Our target is an HTH ArsR-type domain-containing protein from Actinomycetes, possibly just one domain of it: MDAARLAQILSALGSEPRLRIIASLETESTHVSELARRLGMSRPLLYQHLNRLEAARLIESGLEQLGESRVRKHYWVAPFQLEITPDHIVRLINQE

Our starting binder is a nanobody, numbered sequentially along its chain: QVQLVESGGGSVQAGGSLRLSCAASGSIDSILVMGWFRQAPGKEREGVAALVTISGSTYYANSVKGRFTVSLDNAKNTVYLQMNSLKPEDTALYYCAATLIIRSSGLSPRYYSYWGQGTQVTVSA

The two are predicted to dock like this:
């Protein structure tokens, strides 16, 4: 991981709504309609947050088959682990 | 309900290969993760490899990375574990498992709802 990647992750995580989305999905992965209901969030706003998280590769998605003709997009949290200390930042910058 | 049946276990010399199969049947449309676990005598059950069915994403234990490959044949509802460069420490009872919830830690046995009976793998020095 380099400094640019760390900055991307921190930018995506720097939002209380997005932290709540991650916590909900890690407890039980699901699709947009259910996630919006759990969080009391409008679907347009939720899509904006999901796009930010997915672009940062903090969540993933795939199509779930529901019977013969129904599909829906299922979201889940991708594995990530961060340690943020001044020493770690010095090391990341010096690896360039 | 989901039934999981493993096959392909056996004995092999160190350096050899085996391929395990796990056929899934029953209410399989809702399975989102299929995984392989193993338990050696006197040890705790540990995750080996897992695959997210709707994306193809895979997880591997560090001890098997580069040697084992998990794959899925959707047409046969069968997950495979190709085990290459086998070592005596790979000797264990191997289990297939499945779950309906995708979690970021895909190798924790406590997250899996359905389990097979196991197939024995023995690797001699």
């Amino acid at each position: 991981m380099d400094a640019a990647r760390l900055a991307q992750i921190l930018s995506a995580l720097g939002s209380e709504p997005r932290l709540r989305i991650i916590a909900s999905l890690e407890t039980e992965s699901t699709h947009v309609s259910e996630l919006a209901r759990r969080l009391g969030m409008s679907r347009p706003l939720l899509y904006q947050h999901l796009n930010r998280l997915e672009a940062a590769r903090l969540i993933e998605s795939g199509l779930e088959q529901l019977g013969e003709s129904r599909v829906r997009k299922h979201y889940w949290v991708a594995p990530f682990q961060l340690e943020i200390t001044p020493d770690h930042i010095v090391r990341l910058i010096n690896q360039e | 309900q989901v039934q999981l049946v493993e096959s392909g276990g056996g004995s092999v010399q160190a350096g050899g290969s085996l391929r395990l199969s796990c056929a899934a049947s029953g209410s399989i449309d809702s399975i989102l993760v299929m995984g392989w676990f193993r338990q050696a005598p006197g040890k705790e059950r540990e995750g080996v490899a897992a695959l997210v069915t709707i994306s193809g994403s895979t997880y591997y234990a560090n001890s098997v990375k580069g040697r084992f490959t998990v794959s899925l044949d959707n047409a046969k509802n069968t997950v495979y574990l190709q085990m290459n460069s086998l070592k005596p420490e790979d000797t264990a009872l191997y289990y297939c498992a499945a779950t309906l919830i995708i979690r970021s830690s895909g190798l924790s046995p406590r997250y899996y709802s359905y389990w097979g009976q196991g197939t024995q793998v023995t690797v001699s020095a």

The site on the target includes a helix end and loop, from Leu25 to Ser29, strand residues Glu60 to Glu64, His74, Trp76 and Val77, and the loop residues Ala78 and Pro79. Nothing here is measured in a lab: the structures are predicted, and every outcome is computed from them. We compare each design with its parent, the best design so far, beginning with the starting nanobody.

## Design 1

We begin in CDR3 with I102M and S104K, which the calculation strongly disfavors. In the parent, Ile102 rests on target Trp76 and hydrogen-bonds through its backbone to target Ser29. Ser104 touches target Val77 and bonds to target Glu26 through both backbone and hydroxyl. Lysine might seem a natural partner for glutamate, yet the mutant has no reliable placement.

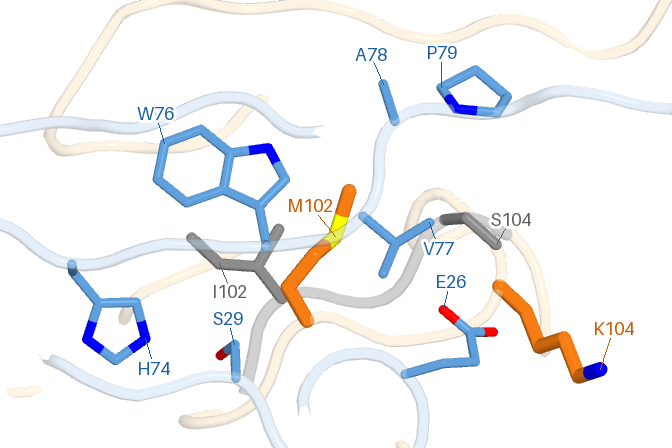
I102M and S104K near target Glu26, Ser29 and Trp76, with old side chains gray, new ones orange and target residues blue. Here and below, any dashes link polar atoms that lie close in one sampled model; the description keeps to bonds found in a majority of the models.

## Design 2

With I101T and S104G, the modelled interface deteriorates sharply. Ile101 lies against target Glu28, whereas threonine hydrogen-bonds to the backbone and side chain of target Ser29. Gly104 keeps the backbone bond to target Glu26 but loses the hydroxyl bond and the contact with target Val77. The new bonds apparently do not make up for the losses.

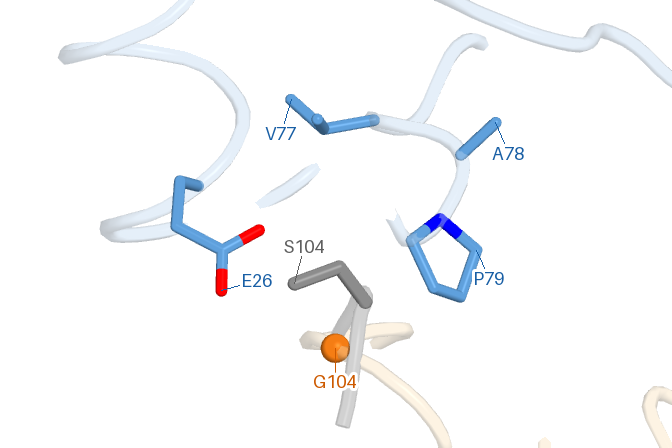
S104G beside target Glu26 and Val77.

## Design 3

I102N with S104K is heavily disfavored. Asparagine offers a polar amide where isoleucine covers target Trp76, and lysine again removes the hydroxyl serving target Glu26. The prediction settles on no clear arrangement, so we cannot read the new contacts.

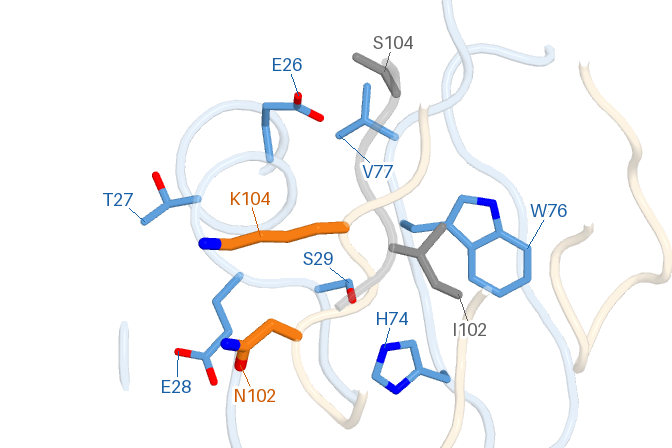
S104K and I102N laid onto the parent's pose, near target Glu26, Ser29 and Trp76.

## Design 4

Next come S57G and R103N, and the modelled interface deteriorates badly. Ser57, in CDR2, hydrogen-bonds to target Glu60, while Arg103 reaches the backbone of target Thr27. Glycine has no hydroxyl, and asparagine lacks arginine's reach. Either loss could matter, but the mutant's position is uncertain.

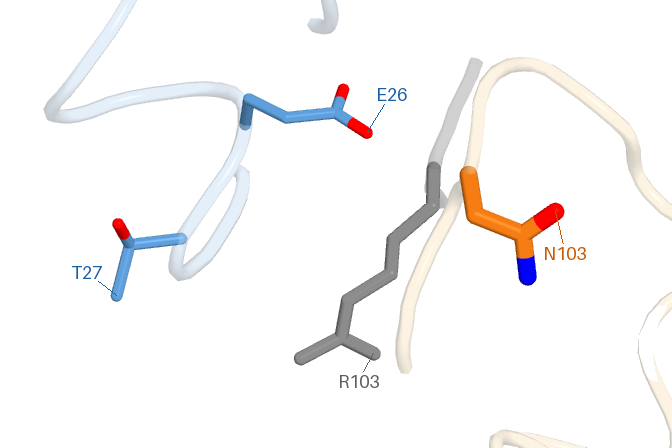
R103N laid onto the parent's pose, near target Glu26 and Thr27.

## Design 5

The calculation strongly disfavors S57I with R103Y. Isoleucine's side chain cannot bond to target Glu60, and tyrosine puts a rigid, neutral ring in place of the flexible, charged donor at target Thr27. No dependable docking emerges.

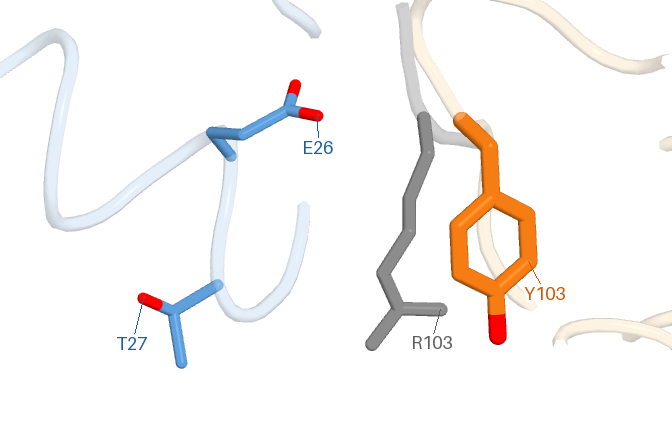
R103Y placed on the parent's pose, beside target Glu26 and Thr27.

## Design 6

For I101L and I102P, the deterioration is large. Leucine moves the branch of the side chain touching target Glu28. Proline removes the backbone NH and constrains the loop just where it bonds to target Ser29. That is a plausible problem, though we have no trustworthy complex to check.

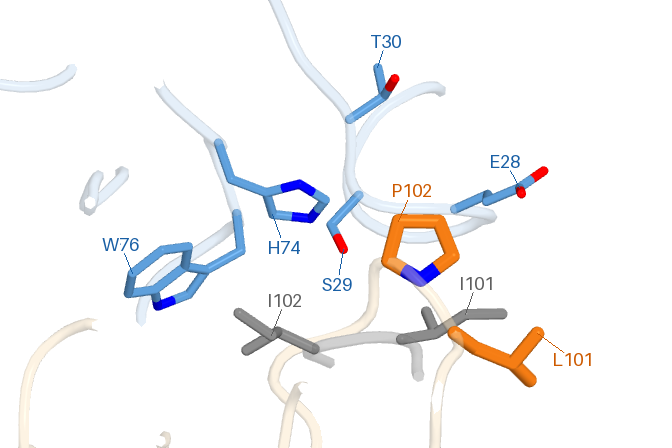
I102P and I101L laid onto the parent's pose, near target Glu28, Ser29 and Trp76.

## Design 7

S55I with I102F is disfavored by a wide margin. Both original residues touch target Trp76, from CDR2 and CDR3 respectively. Larger hydrophobic groups could cover more of its ring, but could also crowd one another. The model cannot place this binder with confidence.

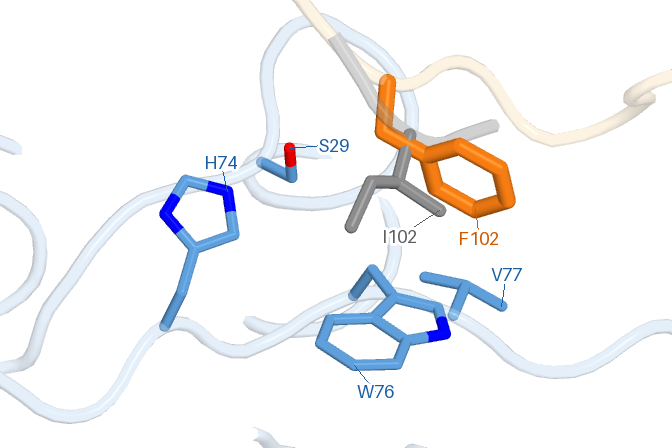
I102F placed on the parent's pose, near target Ser29 and Trp76.

## Design 8

Under V52N and Y59F, the modelled interface deteriorates steeply, and the binding geometry is unresolved. Val52 sits against target Trp76, and Tyr59 against target Pro79. Phenylalanine keeps the ring, so making position 52 polar looks the more disruptive change, but the two are not tested separately.

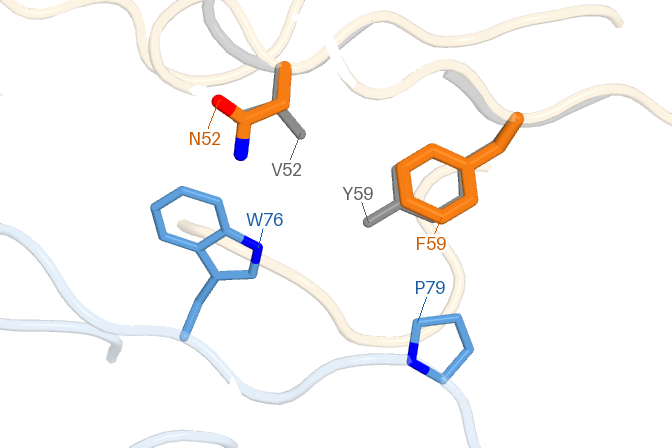
Y59F and V52N laid onto the parent's pose, beside target Trp76 and Pro79.

## Design 9

I54F and S104I together are strongly disfavored. Ile54 nestles among target Gly62, Leu63, His74 and Trp76, where a flat ring may fit poorly. Isoleucine at 104 gives up the hydroxyl bond to target Glu26. No convincing pose results.

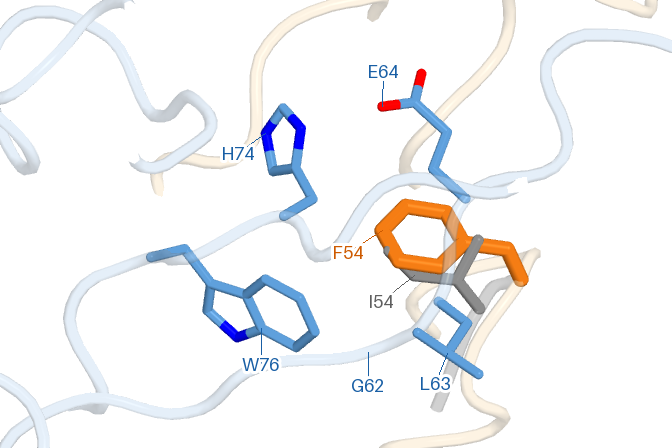
I54F among target Gly62, Leu63, His74 and Trp76.

## Design 10

The pair S55L and S104Y brings a severe deterioration in the modelled interface. Both enlarge a serine, one at target Trp76, the other at target Glu26 and Val77. Tyrosine has a hydroxyl too, but holds it much farther from the backbone. The docking is too uncertain to interpret.

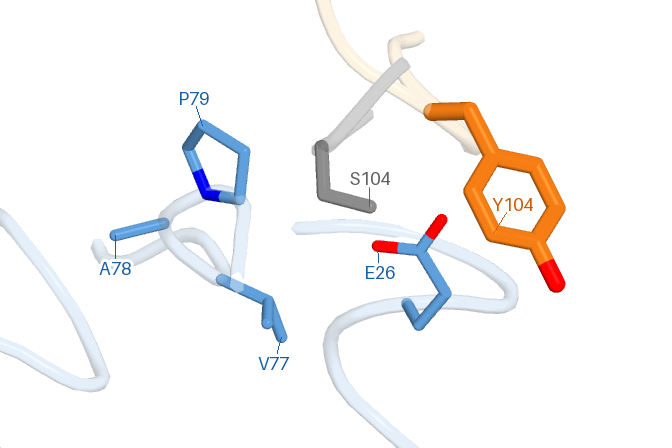
S104Y laid onto the parent's pose, near target Glu26 and Val77.

## Design 11

S57L with R103V is heavily disfavored, with no stable placement. Neither new side chain can hydrogen-bond to target Glu60 or Thr27. These two positions always change together, so we cannot tell which matters more.

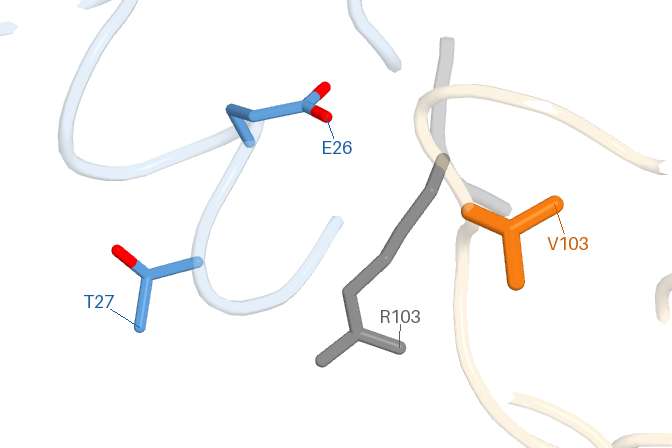
R103V placed on the parent's pose, near target Glu26 and Thr27.

## Design 12

When we make I54Y and I102L, the modelled interface deteriorates greatly. Both isoleucines touch target Trp76. Tyrosine adds bulk, while leucine changes only the branching. Shape may count as much as hydrophobicity here, although the prediction gives no firm contacts to confirm it.

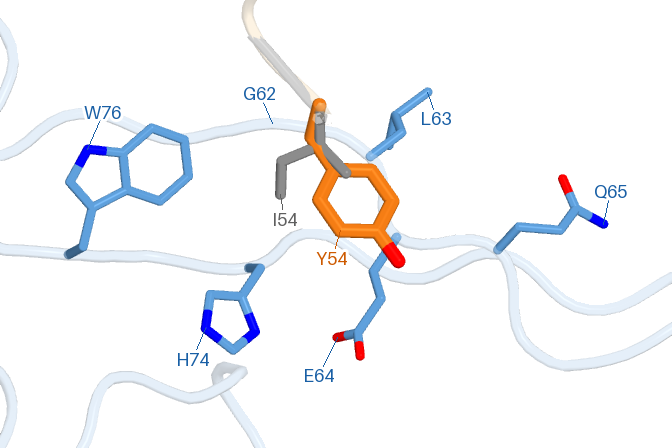
I54Y laid onto the parent's pose, among target Gly62, Leu63, His74 and Trp76.

## Design 13

The calculation disfavors S55H with S105E by a large margin. Histidine brings a polar ring to the contact with target Trp76. Ser105 only grazes target Glu26, but glutamate there could set like charges side by side. Without a reliable complex, that remains an inference.

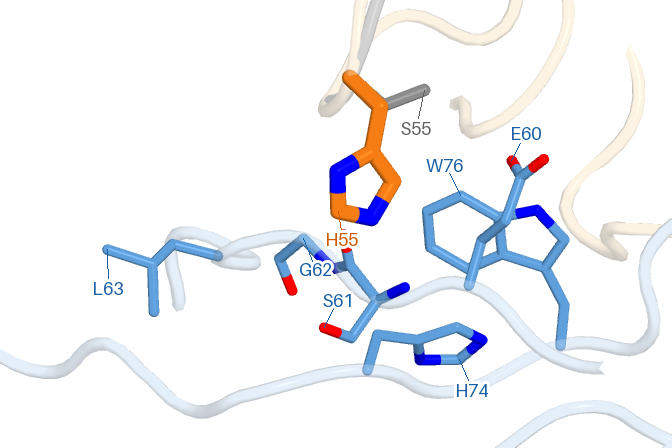
S55H placed on the parent's pose, near target Gly62 and Trp76.

## Design 14

With I101L and S104R comes a large deterioration, and the binder's position is again unclear. Leucine reshapes the contact with target Glu28, and arginine replaces the serine at target Glu26. As with lysine, opposite charge is not enough to rescue the design; this spot may need a short donor.

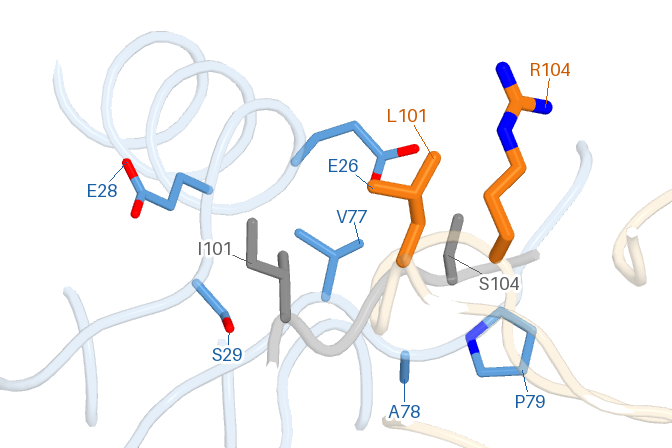
S104R and I101L near target Glu26, Glu28 and Val77.

## Design 15

L100S with Y111N is favored by the calculation, and becomes the parent. Neither CDR3 position touches the target consistently, before or after, so contacts do not explain the gain. Smaller polar residues might alter how the loop sits.

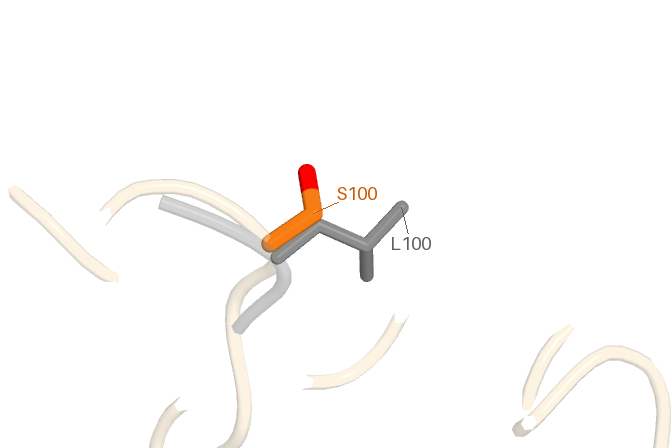
L100S, with no target residue close enough to be drawn.

## Design 16

Adding L32Q and I102M makes the modelled interface deteriorate sharply, so the parent stays. Leu32, in CDR1, leans on target His74, and glutamine makes that side chain polar. Methionine swaps the compact branch at target Trp76 for a flexible chain. The pose becomes unreliable.

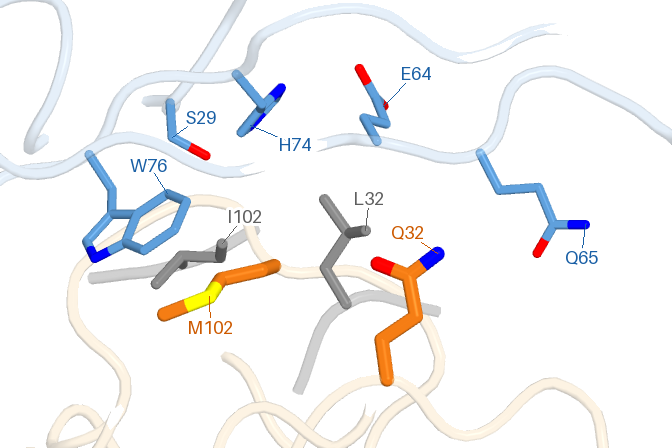
I102M and L32Q near target Ser29, His74 and Trp76.

## Design 17

I54M with I102Y is strongly disfavored, and yields no credible docking. Both isoleucines at target Trp76 give way again, to a flexible chain and an aromatic ring. Every replacement at either position accompanies a large loss, suggesting a close fit, though none is made alone.

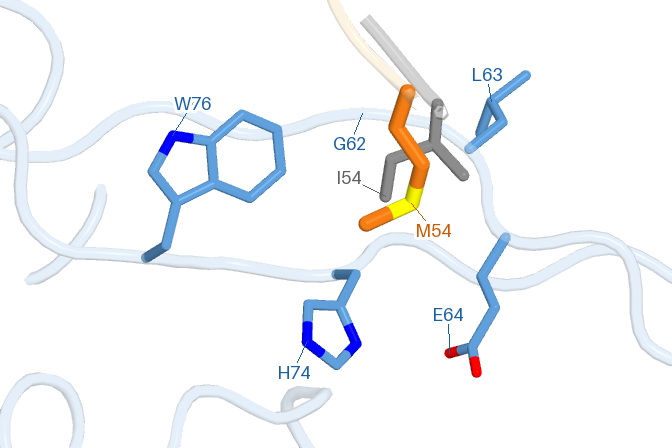
I54M among target Gly62, Leu63, His74 and Trp76.

## Design 18

With S55V and G106M, the modelled interface improves, and we carry both forward. Val55 keeps serine's contact with target Trp76 but presents a hydrophobic surface. Met106 just brushes the same residue, where glycine has no lasting contact, while Ile54 loses touch with target His74. Valine may suit the ring without the bulk of isoleucine, leucine or histidine, but those come with different partner mutations, and methionine could account for the gain.

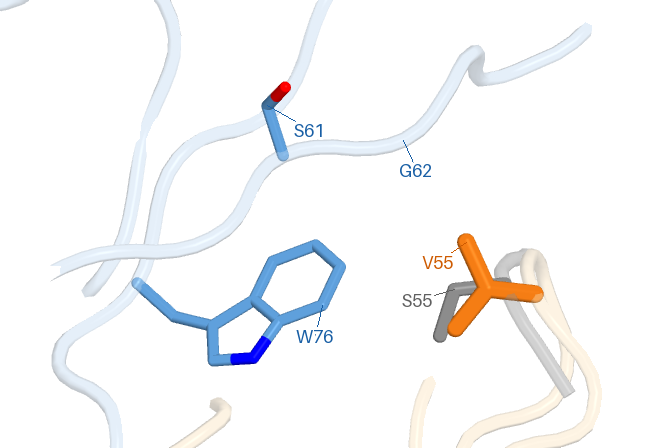
S55V beside target Ser61, Gly62 and Trp76.

## Design 19

The calculation favors T99S with S105N, and both are kept. Position 99 makes no steady contact either way, and Asn105 gives up serine's faint touch on target Glu26. The contacts offer no explanation for this improvement.

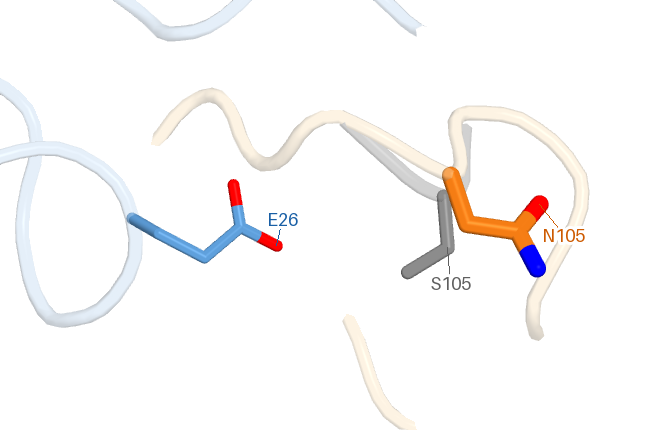
S105N near target Glu26.

## What the target wants

Design 19 is our best overall, carrying S55V, T99S, L100S, S105N, G106M and Y111N: QVQLVESGGGSVQAGGSLRLSCAASGSIDSILVMGWFRQAPGKEREGVAALVTIVGSTYYANSVKGRFTVSLDNAKNTVYLQMNSLKPEDTALYYCAASSIIRSNMLSPRNYSYWGQGTQVTVSA

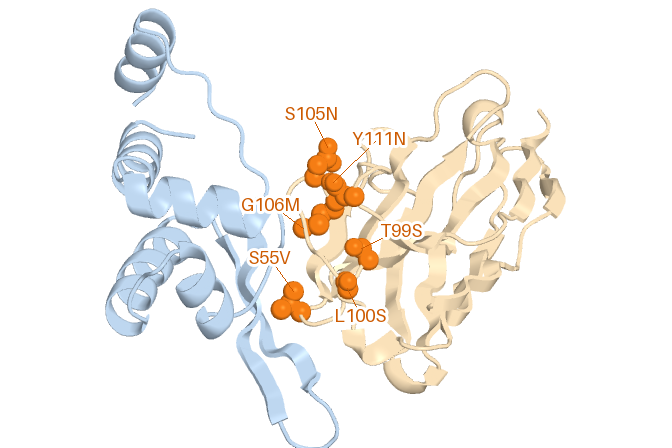
The whole final complex, with the target pale blue, the binder pale orange and side chains that differ from the start as orange spheres.

Its predicted interface is confident and strongly favored over the start. Binder Leu32 now also touches target Glu64, and Arg103 also bonds to the backbone of target Glu26. The bond from Ser57 to target Glu60 is no longer seen, so it may be dispensable.

The predictions favor compact, branched hydrophobic side chains around target Trp76: binder Val52, Ile54, Val55 and Ile102. Flanking them, they favor keeping Leu32 on target His74, Tyr59 on target Pro79 and Ile101 on target Glu28. Along target Glu26 to Ser29, they favor hydrogen bonds from the backbone of Ile102, the long side chain of Arg103, and both the backbone and short hydroxyl of Ser104.

They disfavor designs with aromatic rings or methionine at 54 or 102, or with any tested substitute at 103 or 104, even a positive charge facing target Glu26. Because all mutations come in pairs, these preferences are inferences. The computed gains come from keeping that core while changing position 55 and the CDR3 residues that have little or no contact with the target.